The target is profilin, a small actin-binding protein, from core chlorophyte green algae. The site spans strands, loops and helices, mixing charged side chains with exposed backbone and nonpolar patches.

Target sequence: MSQASIAEAAKVALKDASRFLFFNEQGAVLASSFTVEPSELKPLEALYSDRDEAIKHGMVVLGTRYEVHRHHPPLIYGRTMGAVPEESEGCAICKIAKGLDGQACYGLITYQMPNISARMVPMLQKFCQEHLEAK

Starting antibody Fv: VH: EVQLVESGGGLVQPGGSLKLSCAASGFTFSSYAMNWVRQAPGKGLEWVARINVSLPTADTYYADSVKDRFTISRDDSKNTAYLQMNNLKTEDTAVYYCARLNQITPGGLDYWGQGTLVTVSS VL: QTVVTQEPSLTVSPGGTVTLTCGSSTGAVEYLDDVNWVQQKPGQAPRGLIGSLGRLASGTPARFSGSLLGGKAALTLSGVQPEDEAEYYCLLRYSRVWVFGGGTKLTVL

Predicted complex (target, then binder):
Amino acid sequence: MSQASIAEAAKVALKDASRFLFFNEQGAVLASSFTVEPSELKPLEALYSDRDEAIKHGMVVLGTRYEVHRHHPPLIYGRTMGAVPEESEGCAICKIAKGLDGQACYGLITYQMPNISARMVPMLQKFCQEHLEAK
Amino acid sequence: EVQLVESGGGLVQPGGSLKLSCAASGFTFSSYAMNWVRQAPGKGLEWVARINVSLPTADTYYADSVKDRFTISRDDSKNTAYLQMNNLKTEDTAVYYCARLNQITPGGLDYWGQGTLVTVSS
Amino acid sequence: QTVVTQEPSLTVSPGGTVTLTCGSSTGAVEYLDDVNWVQQKPGQAPRGLIGSLGRLASGTPARFSGSLLGGKAALTLSGVQPEDEAEYYCLLRYSRVWVFGGGTKLTVL
């Protein structure tokens, strides 16, 4: 609903994430834990258009590229390829095709070790279904 | 080990041009945004420019003080970032550092080069 | 024009506690993720000290912490050591650009 409402819910439900960002297909930021880089929103949406291009180019958040390890819409996720594994960070995005105001909505989180995708990705999906899905 | 090595600094007259290079190693260069930061003698740090990763082109951003005179670029096949500096002015005299933007632990401008001195003087 | 303001200098005794602040001319600093701290010792290149979200860079002692305080970014040193004498720059991320503060010269006496 409101940006403040979604943000407050995310701070609780996704407290183990390092970052969160929720936006819609019109480029409106629904909630964020950081100052959004507007030029990164459309490329994040484009991850859903072509699997081979998504895997080739990865996900970019705040100027950092994350490799796509799993491309299973509505879920796309992966990790950085850092110099040491303990410095790697995960990134996951979830699409809600019929979201708020009848628009596609997207939820994104980043997370660092010891939080892994097996735990964090289901939490993101549940949050997006509960808060971004049209009722 | 992450390393950034700047080169290309030197003495140039006002109105002249220089191109700086930042050779990177020890990390997947194409996955990180790169920055130039300068420090005039006896002064603080000034952010100059950033180049993002390619998607498919790389967005670039500049401080107002250098906009339209400086161009940041990258060649991912050579693991190198560049700063083309045109129409140089005496106030551009500084040590120029390249720095990696990292959104992973520890985050921020985490690794810096040693710097290369640019002196703009008649 | 965006200005980021830090105390020009601060003095602290060994073992003491000091907090450096970093304010934005555009308003309150809203997100810790947008805040970075850089340390520069005399005659050396700068180094990352505290990254996004208050994360300590490799080699940064646990006595350093980054936070938001009263609408400003804050760097707190608890149990200050003589080797902490340095210049400290905050760096604030705006949407398209980054802006350094003027730097705080920390003297340990």

All structures and effects described here come from computation rather than experiment. Binder residues are marked heavy or light, and numbering is sequential along each chain. Each trial mutates the working design, the best so far, and is compared with it.

## Trial 1

Could you say whether heavy Ser31Asp with light Asp34Met is favourable for binding?

Prediction: No, highly unfavourable. Light Asp34 hydrogen-bonds to the side chain and backbone of target Thr35, while heavy Ser31 only grazes the target. Methionine cannot replace those bonds, a plausible cause, but the variant has no reliable modelled placement to inspect.

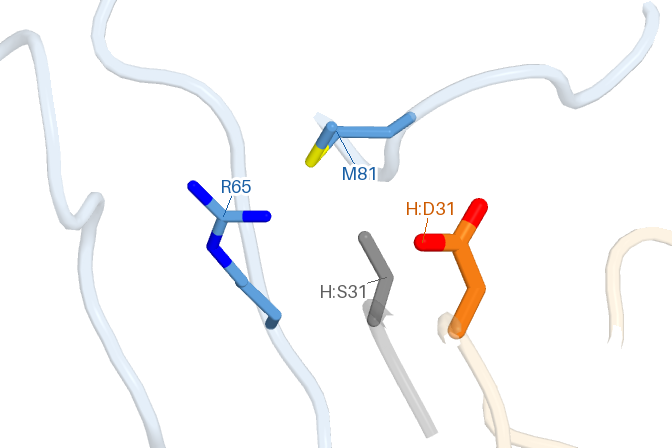
Heavy Ser31Asp near target Arg65 and Met81, with the old side chain gray, the new one orange and target residues blue. Here and below, any dashes link polar atoms that lie close in one sampled model; a bond that most other predictions lack is treated as absent in the text.

## Trial 2

In which direction do heavy Ser31Asn and Gln103Tyr shift affinity?

Prediction: Neither; affinity is likely about unchanged. Heavy Asn31 remains peripheral. Heavy Tyr103 keeps the backbone bond to target Arg19 and the packing against Leu62, but drops glutamine's bond to the Leu62 backbone. Light Arg93 also loses its salt bridge to target Glu37, at no evident net cost.

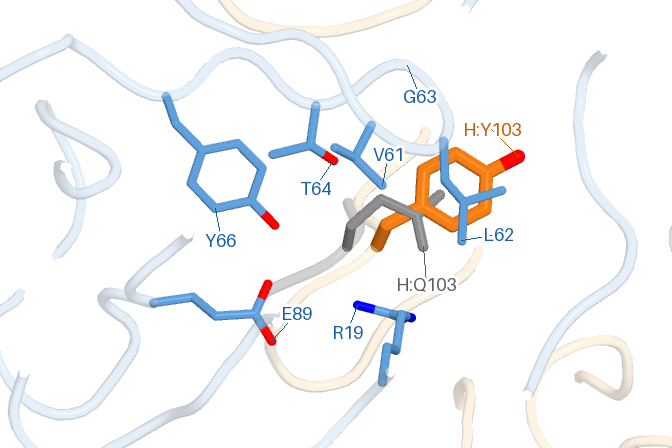
Heavy Gln103Tyr among target Arg19, Leu62 and Thr64.

## Trial 3

Weaker or stronger: the binder with heavy Asn52Ser and light Asp34Ser?

Prediction: Much weaker. Heavy Asn52 makes only glancing contact beforehand, and the variant cannot be placed with confidence. Serine may be too short to hold target Thr35 as light Asp34 does. Trial 1 also implicates that aspartate, though neither trial isolates it.

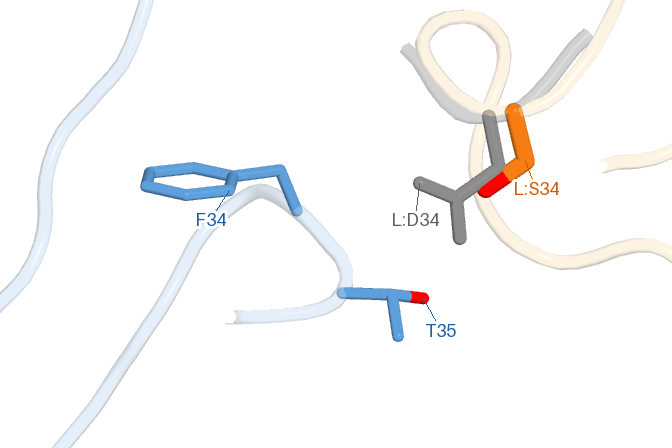
Light Asp34Ser beside target Phe34 and Thr35.

## Trial 4

Is this binder improved by heavy Ala33Ser and Gln103Arg?

Prediction: It appears so. Heavy Ala33 hardly reaches target Gly63, whereas serine bonds to that glycine's backbone through both its hydroxyl and its own backbone. Heavy Arg103 keeps contact with target Arg19 and Leu62 but brings positive charge near Arg19. Serine therefore seems the likelier contributor. Both mutations enter the working design.

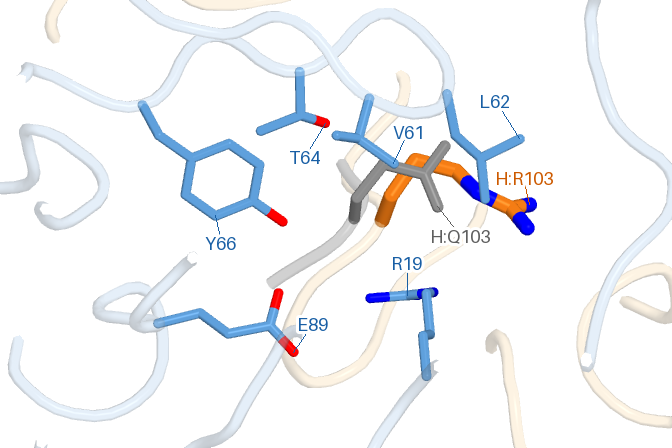
Heavy Gln103Arg among target Arg19, Leu62 and Glu89.

## Trial 5

Would heavy Ser31Tyr with light Arg55Leu be a favourable change?

Prediction: No, unfavourable. Heavy Ser31 now shares a backbone hydrogen bond with target Arg65; tyrosine instead rests against target Gly82. Light Arg55 hydrogen-bonds to target Ser18 and Gln112, while leucine finds no lasting contact. The new packing apparently cannot repay the lost polar bonds.

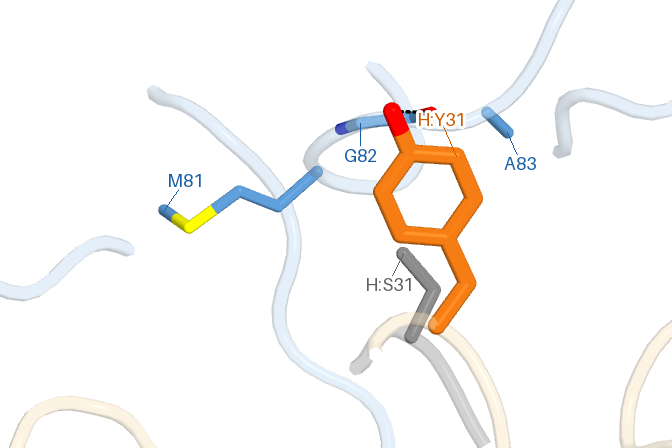
Heavy Ser31Tyr near target Met81 and Gly82, with the old binder overlaid on the new pose.

## Trial 6

Which way does affinity move with heavy Ser30Leu and Leu109Ser?

Prediction: Upward; affinity likely rises greatly. Heavy Ser30 only brushes target Arg65. Leucine lies against it, probably suiting arginine's hydrocarbon stem, and adds a bond through its backbone. Heavy position 109 has no stable target contact either way, but contacts along its loop, CDR-H3, rearrange: heavy Ile104 takes over from heavy Arg103 in bonding to target Arg19. Heavy Tyr32 also gains packing against target Thr64. Either mutation could contribute, and both are carried forward.

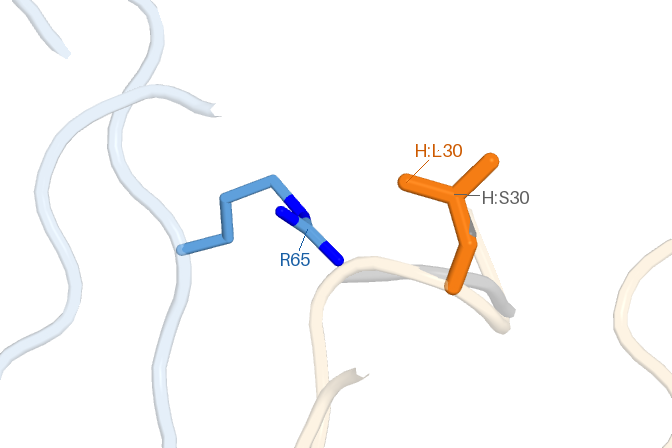
Heavy Ser30Leu beside target Arg65.

## Trial 7

Weaker or stronger: the binder with heavy Ser33Asp and Asp59Leu?

Prediction: Much weaker. Heavy Asp33 loses serine's bonds to target Gly63, perhaps because a carboxylate cannot donate a hydrogen bond. Heavy Leu59 trades a bond to target Ser39 for packing against Val60 and Arg65. The binder shifts, and heavy Leu30 and Ser31 lose their backbone bonds to target Arg65.

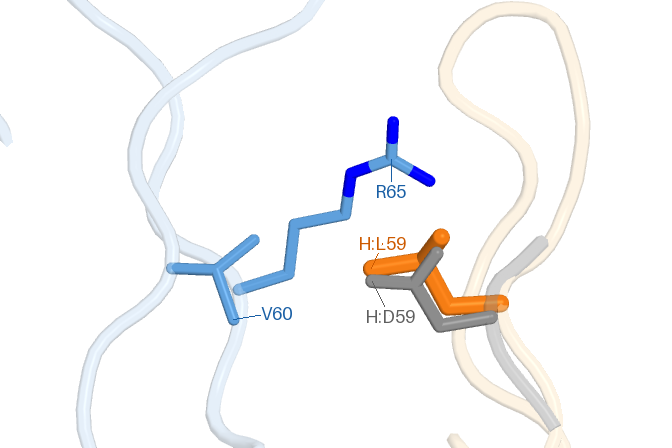
Heavy Asp59Leu near target Val60 and Arg65, with the old binder overlaid on the new pose.

## Trial 8

Do heavy Ile104Pro and light Tyr31Phe improve this binder?

Prediction: It appears so. Heavy Ile104 contacts target Arg19 and Leu62, whereas proline settles against target Thr64 and Glu89 and may stiffen CDR-H3 in a suitable shape. Light Phe31 covers target Ser33, Phe34 and Thr35 just as tyrosine does, suggesting that the hydroxyl is dispensable. Both mutations join the working design.

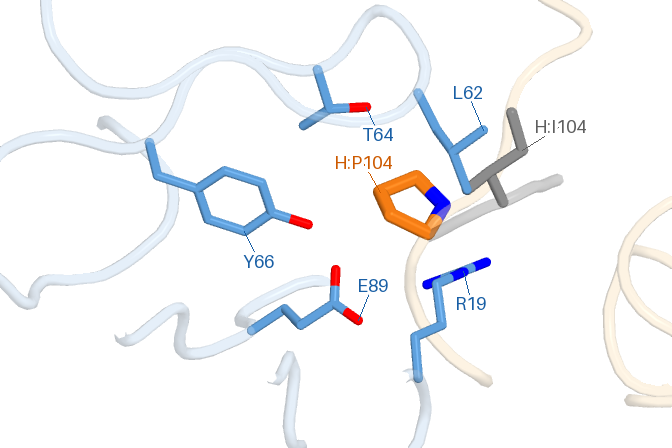
Heavy Ile104Pro among target Arg19, Leu62, Thr64 and Glu89.

## Trial 9

Could you say whether heavy Leu55Gly with light Phe31Gly favours binding?

Prediction: No, it is highly unfavourable. Heavy Leu55 lies against target His57 and Val60, and light Phe31 against the target's Ser33–Thr35 loop. Neither glycine maintains contact, and neighbouring bonds to target Glu37 and Thr35 disappear. New packing by heavy Pro56 and Thr57 seems a poor substitute for the missing side chains.

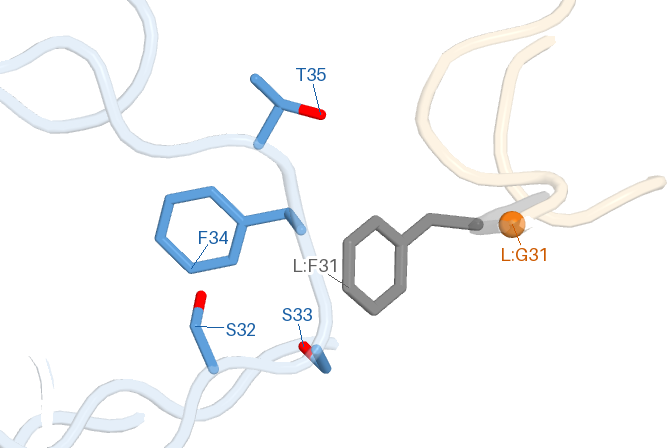
Light Phe31Gly beside target Ser33, Phe34 and Thr35.

## Trial 10

In which direction do heavy Asn52Gln and light Arg93Gly shift affinity?

Prediction: Downward; affinity likely drops. Heavy Asn52 now hydrogen-bonds to target Glu37, which the longer glutamine fails to do, and heavy Arg50 loses its salt bridge there too. Light Gly93 gives up arginine's bond to the target Thr35 backbone. Either disruption could explain the decline.

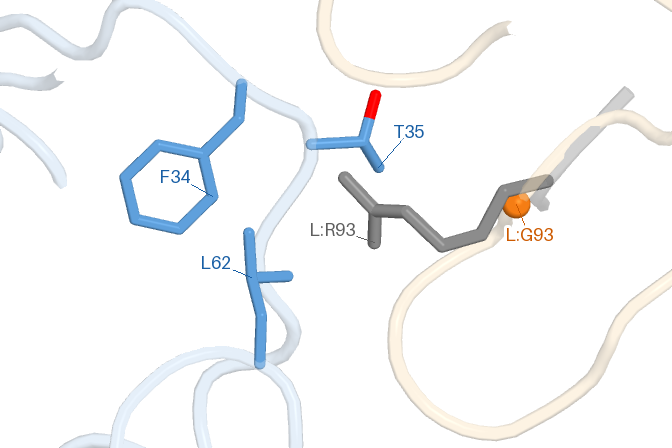
Light Arg93Gly near target Phe34, Thr35 and Leu62.

## Trial 11

Weaker or stronger: the binder with light Phe31Met and Asp33Gln?

Prediction: Much weaker. Of the loop residues that the ring covers, light Met31 retains only target Phe34. Neutral light Gln33 touches that loop but loses aspartate's salt bridge to target Arg19. Light Asp34 and Arg93 also lose contacts with target Thr35, so both shape and charge may matter here.

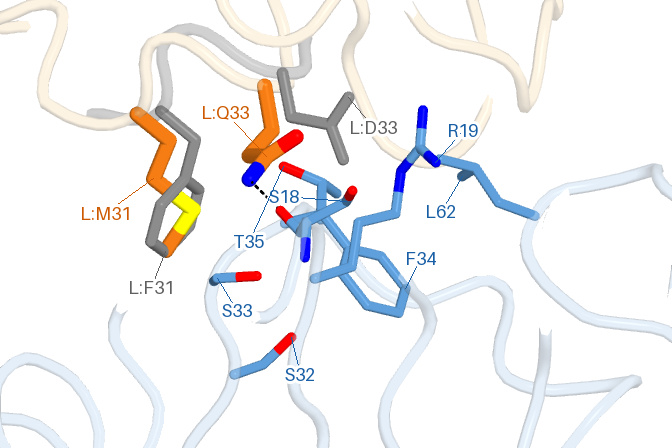
Light Phe31Met and Asp33Gln near target Arg19, Ser33, Phe34 and Thr35.

## Trial 12

Is this binder improved by heavy Arg100Ser and light Ser95Val?

Prediction: It appears not; little changes. Heavy Ser100 loses arginine's salt bridge to target Glu87, and heavy Tyr111 loses its bond there. Light Val95 rests on target Pro38, which serine only skims. That nonpolar contact may offset the losses, or the bridge may be worth little. Neither mutation is kept.

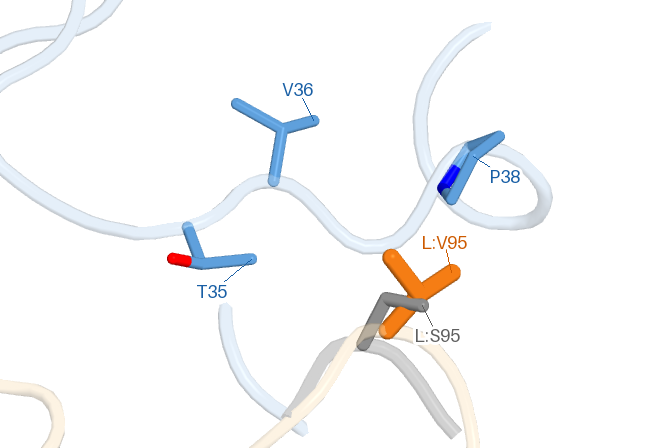
Light Ser95Val beside target Thr35, Val36 and Pro38.

## Trial 13

Are heavy Arg50Tyr and Asn52Ile favourable for binding?

Prediction: No, highly unfavourable. Both original residues hold target Glu37, by a salt bridge and a hydrogen bond respectively. Heavy Tyr50 has no persistent contact, and heavy Ile52 leans on target Gly63. Light Ser95 picks up target Glu37, but a neutral hydroxyl apparently cannot replace its former partners.

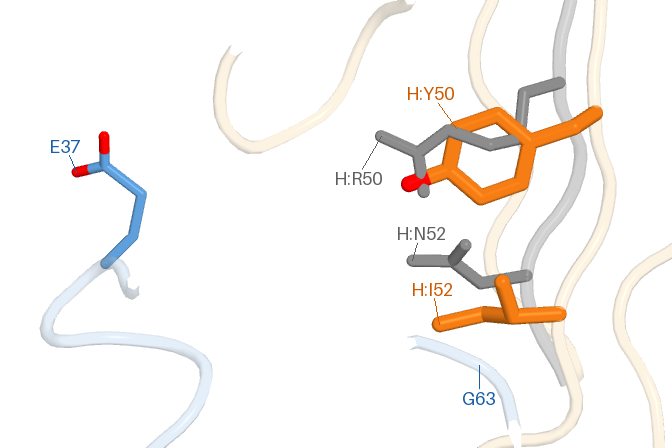
Heavy Arg50Tyr and Asn52Ile near target Glu37 and Gly63.

## Trial 14

Which way does affinity move with heavy Ser31Leu and Arg100Lys?

Prediction: Downward; affinity likely falls. Heavy Leu31 keeps serine's contacts with target Arg65 and adds Met81, but heavy Leu30 stops packing against that arginine. Heavy Lys100 loses the bridge to target Glu87 despite keeping the charge. Since Trial 12 tolerates that loss, the contacts leave the cause unsettled.

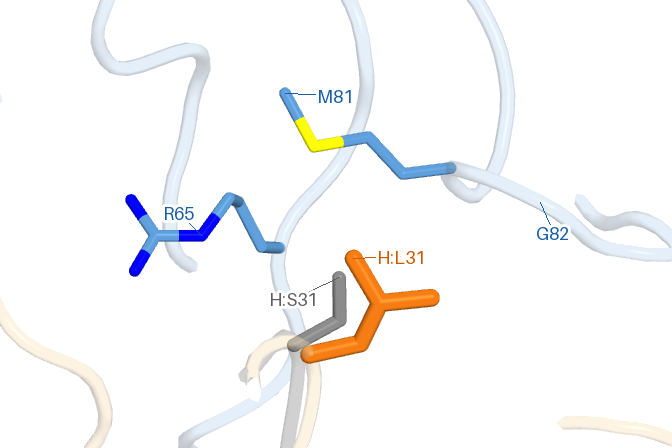
Heavy Ser31Leu near target Arg65, Met81 and Gly82.

## The resulting design

The best design comes from Trial 8 and is predicted to bind far better than the start. It carries heavy Ser30Leu, Ala33Ser, Gln103Arg, Ile104Pro and Leu109Ser, plus light Tyr31Phe.

Final sequences: VH: EVQLVESGGGLVQPGGSLKLSCAASGFTFLSYSMNWVRQAPGKGLEWVARINVSLPTADTYYADSVKDRFTISRDDSKNTAYLQMNNLKTEDTAVYYCARLNRPTPGGSDYWGQGTLVTVSS VL: QTVVTQEPSLTVSPGGTVTLTCGSSTGAVEFLDDVNWVQQKPGQAPRGLIGSLGRLASGTPARFSGSLLGGKAALTLSGVQPEDEAEYYCLLRYSRVWVFGGGTKLTVL

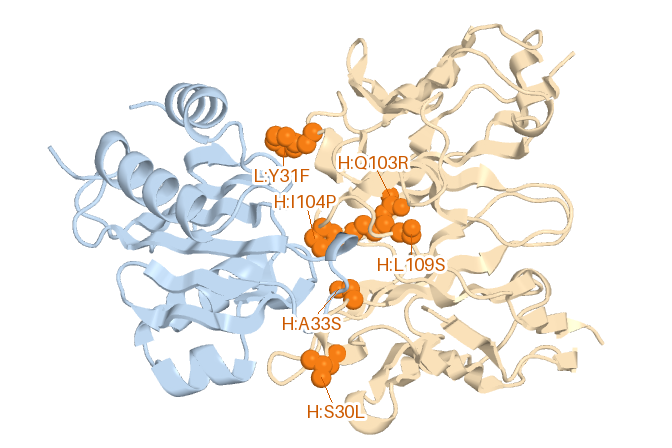
The final complex, with the target pale blue, the binder pale orange and side chains that differ from the start as orange spheres.

## What the target wants

Because mutations come in pairs, preferences at single positions are inferences. On the heavy chain, the predictions favour nonpolar Leu30 against target Arg65, small polar Ser33 at the target Gly63 backbone, and Pro104 against target Thr64 and Glu89. They also favour keeping positive heavy Arg50 and polar heavy Asn52 around target Glu37, and hydrophobic heavy Leu55 over target His57 and Val60.

On the light chain, they favour an aromatic ring at position 31 over the target's Ser33–Thr35 loop and negative Asp33 opposite target Arg19. Light Asp34 and Arg93 supply hydrogen bonds to target Thr35, as light Arg55 does to target Gln112.

The predictions argue against replacing these polar partners, even with similar residues, or cutting packing side chains down to glycine. Aspartate at heavy position 33 and bulky residues at heavy position 31 also look best avoided, as does trading established hydrogen bonds for extra packing.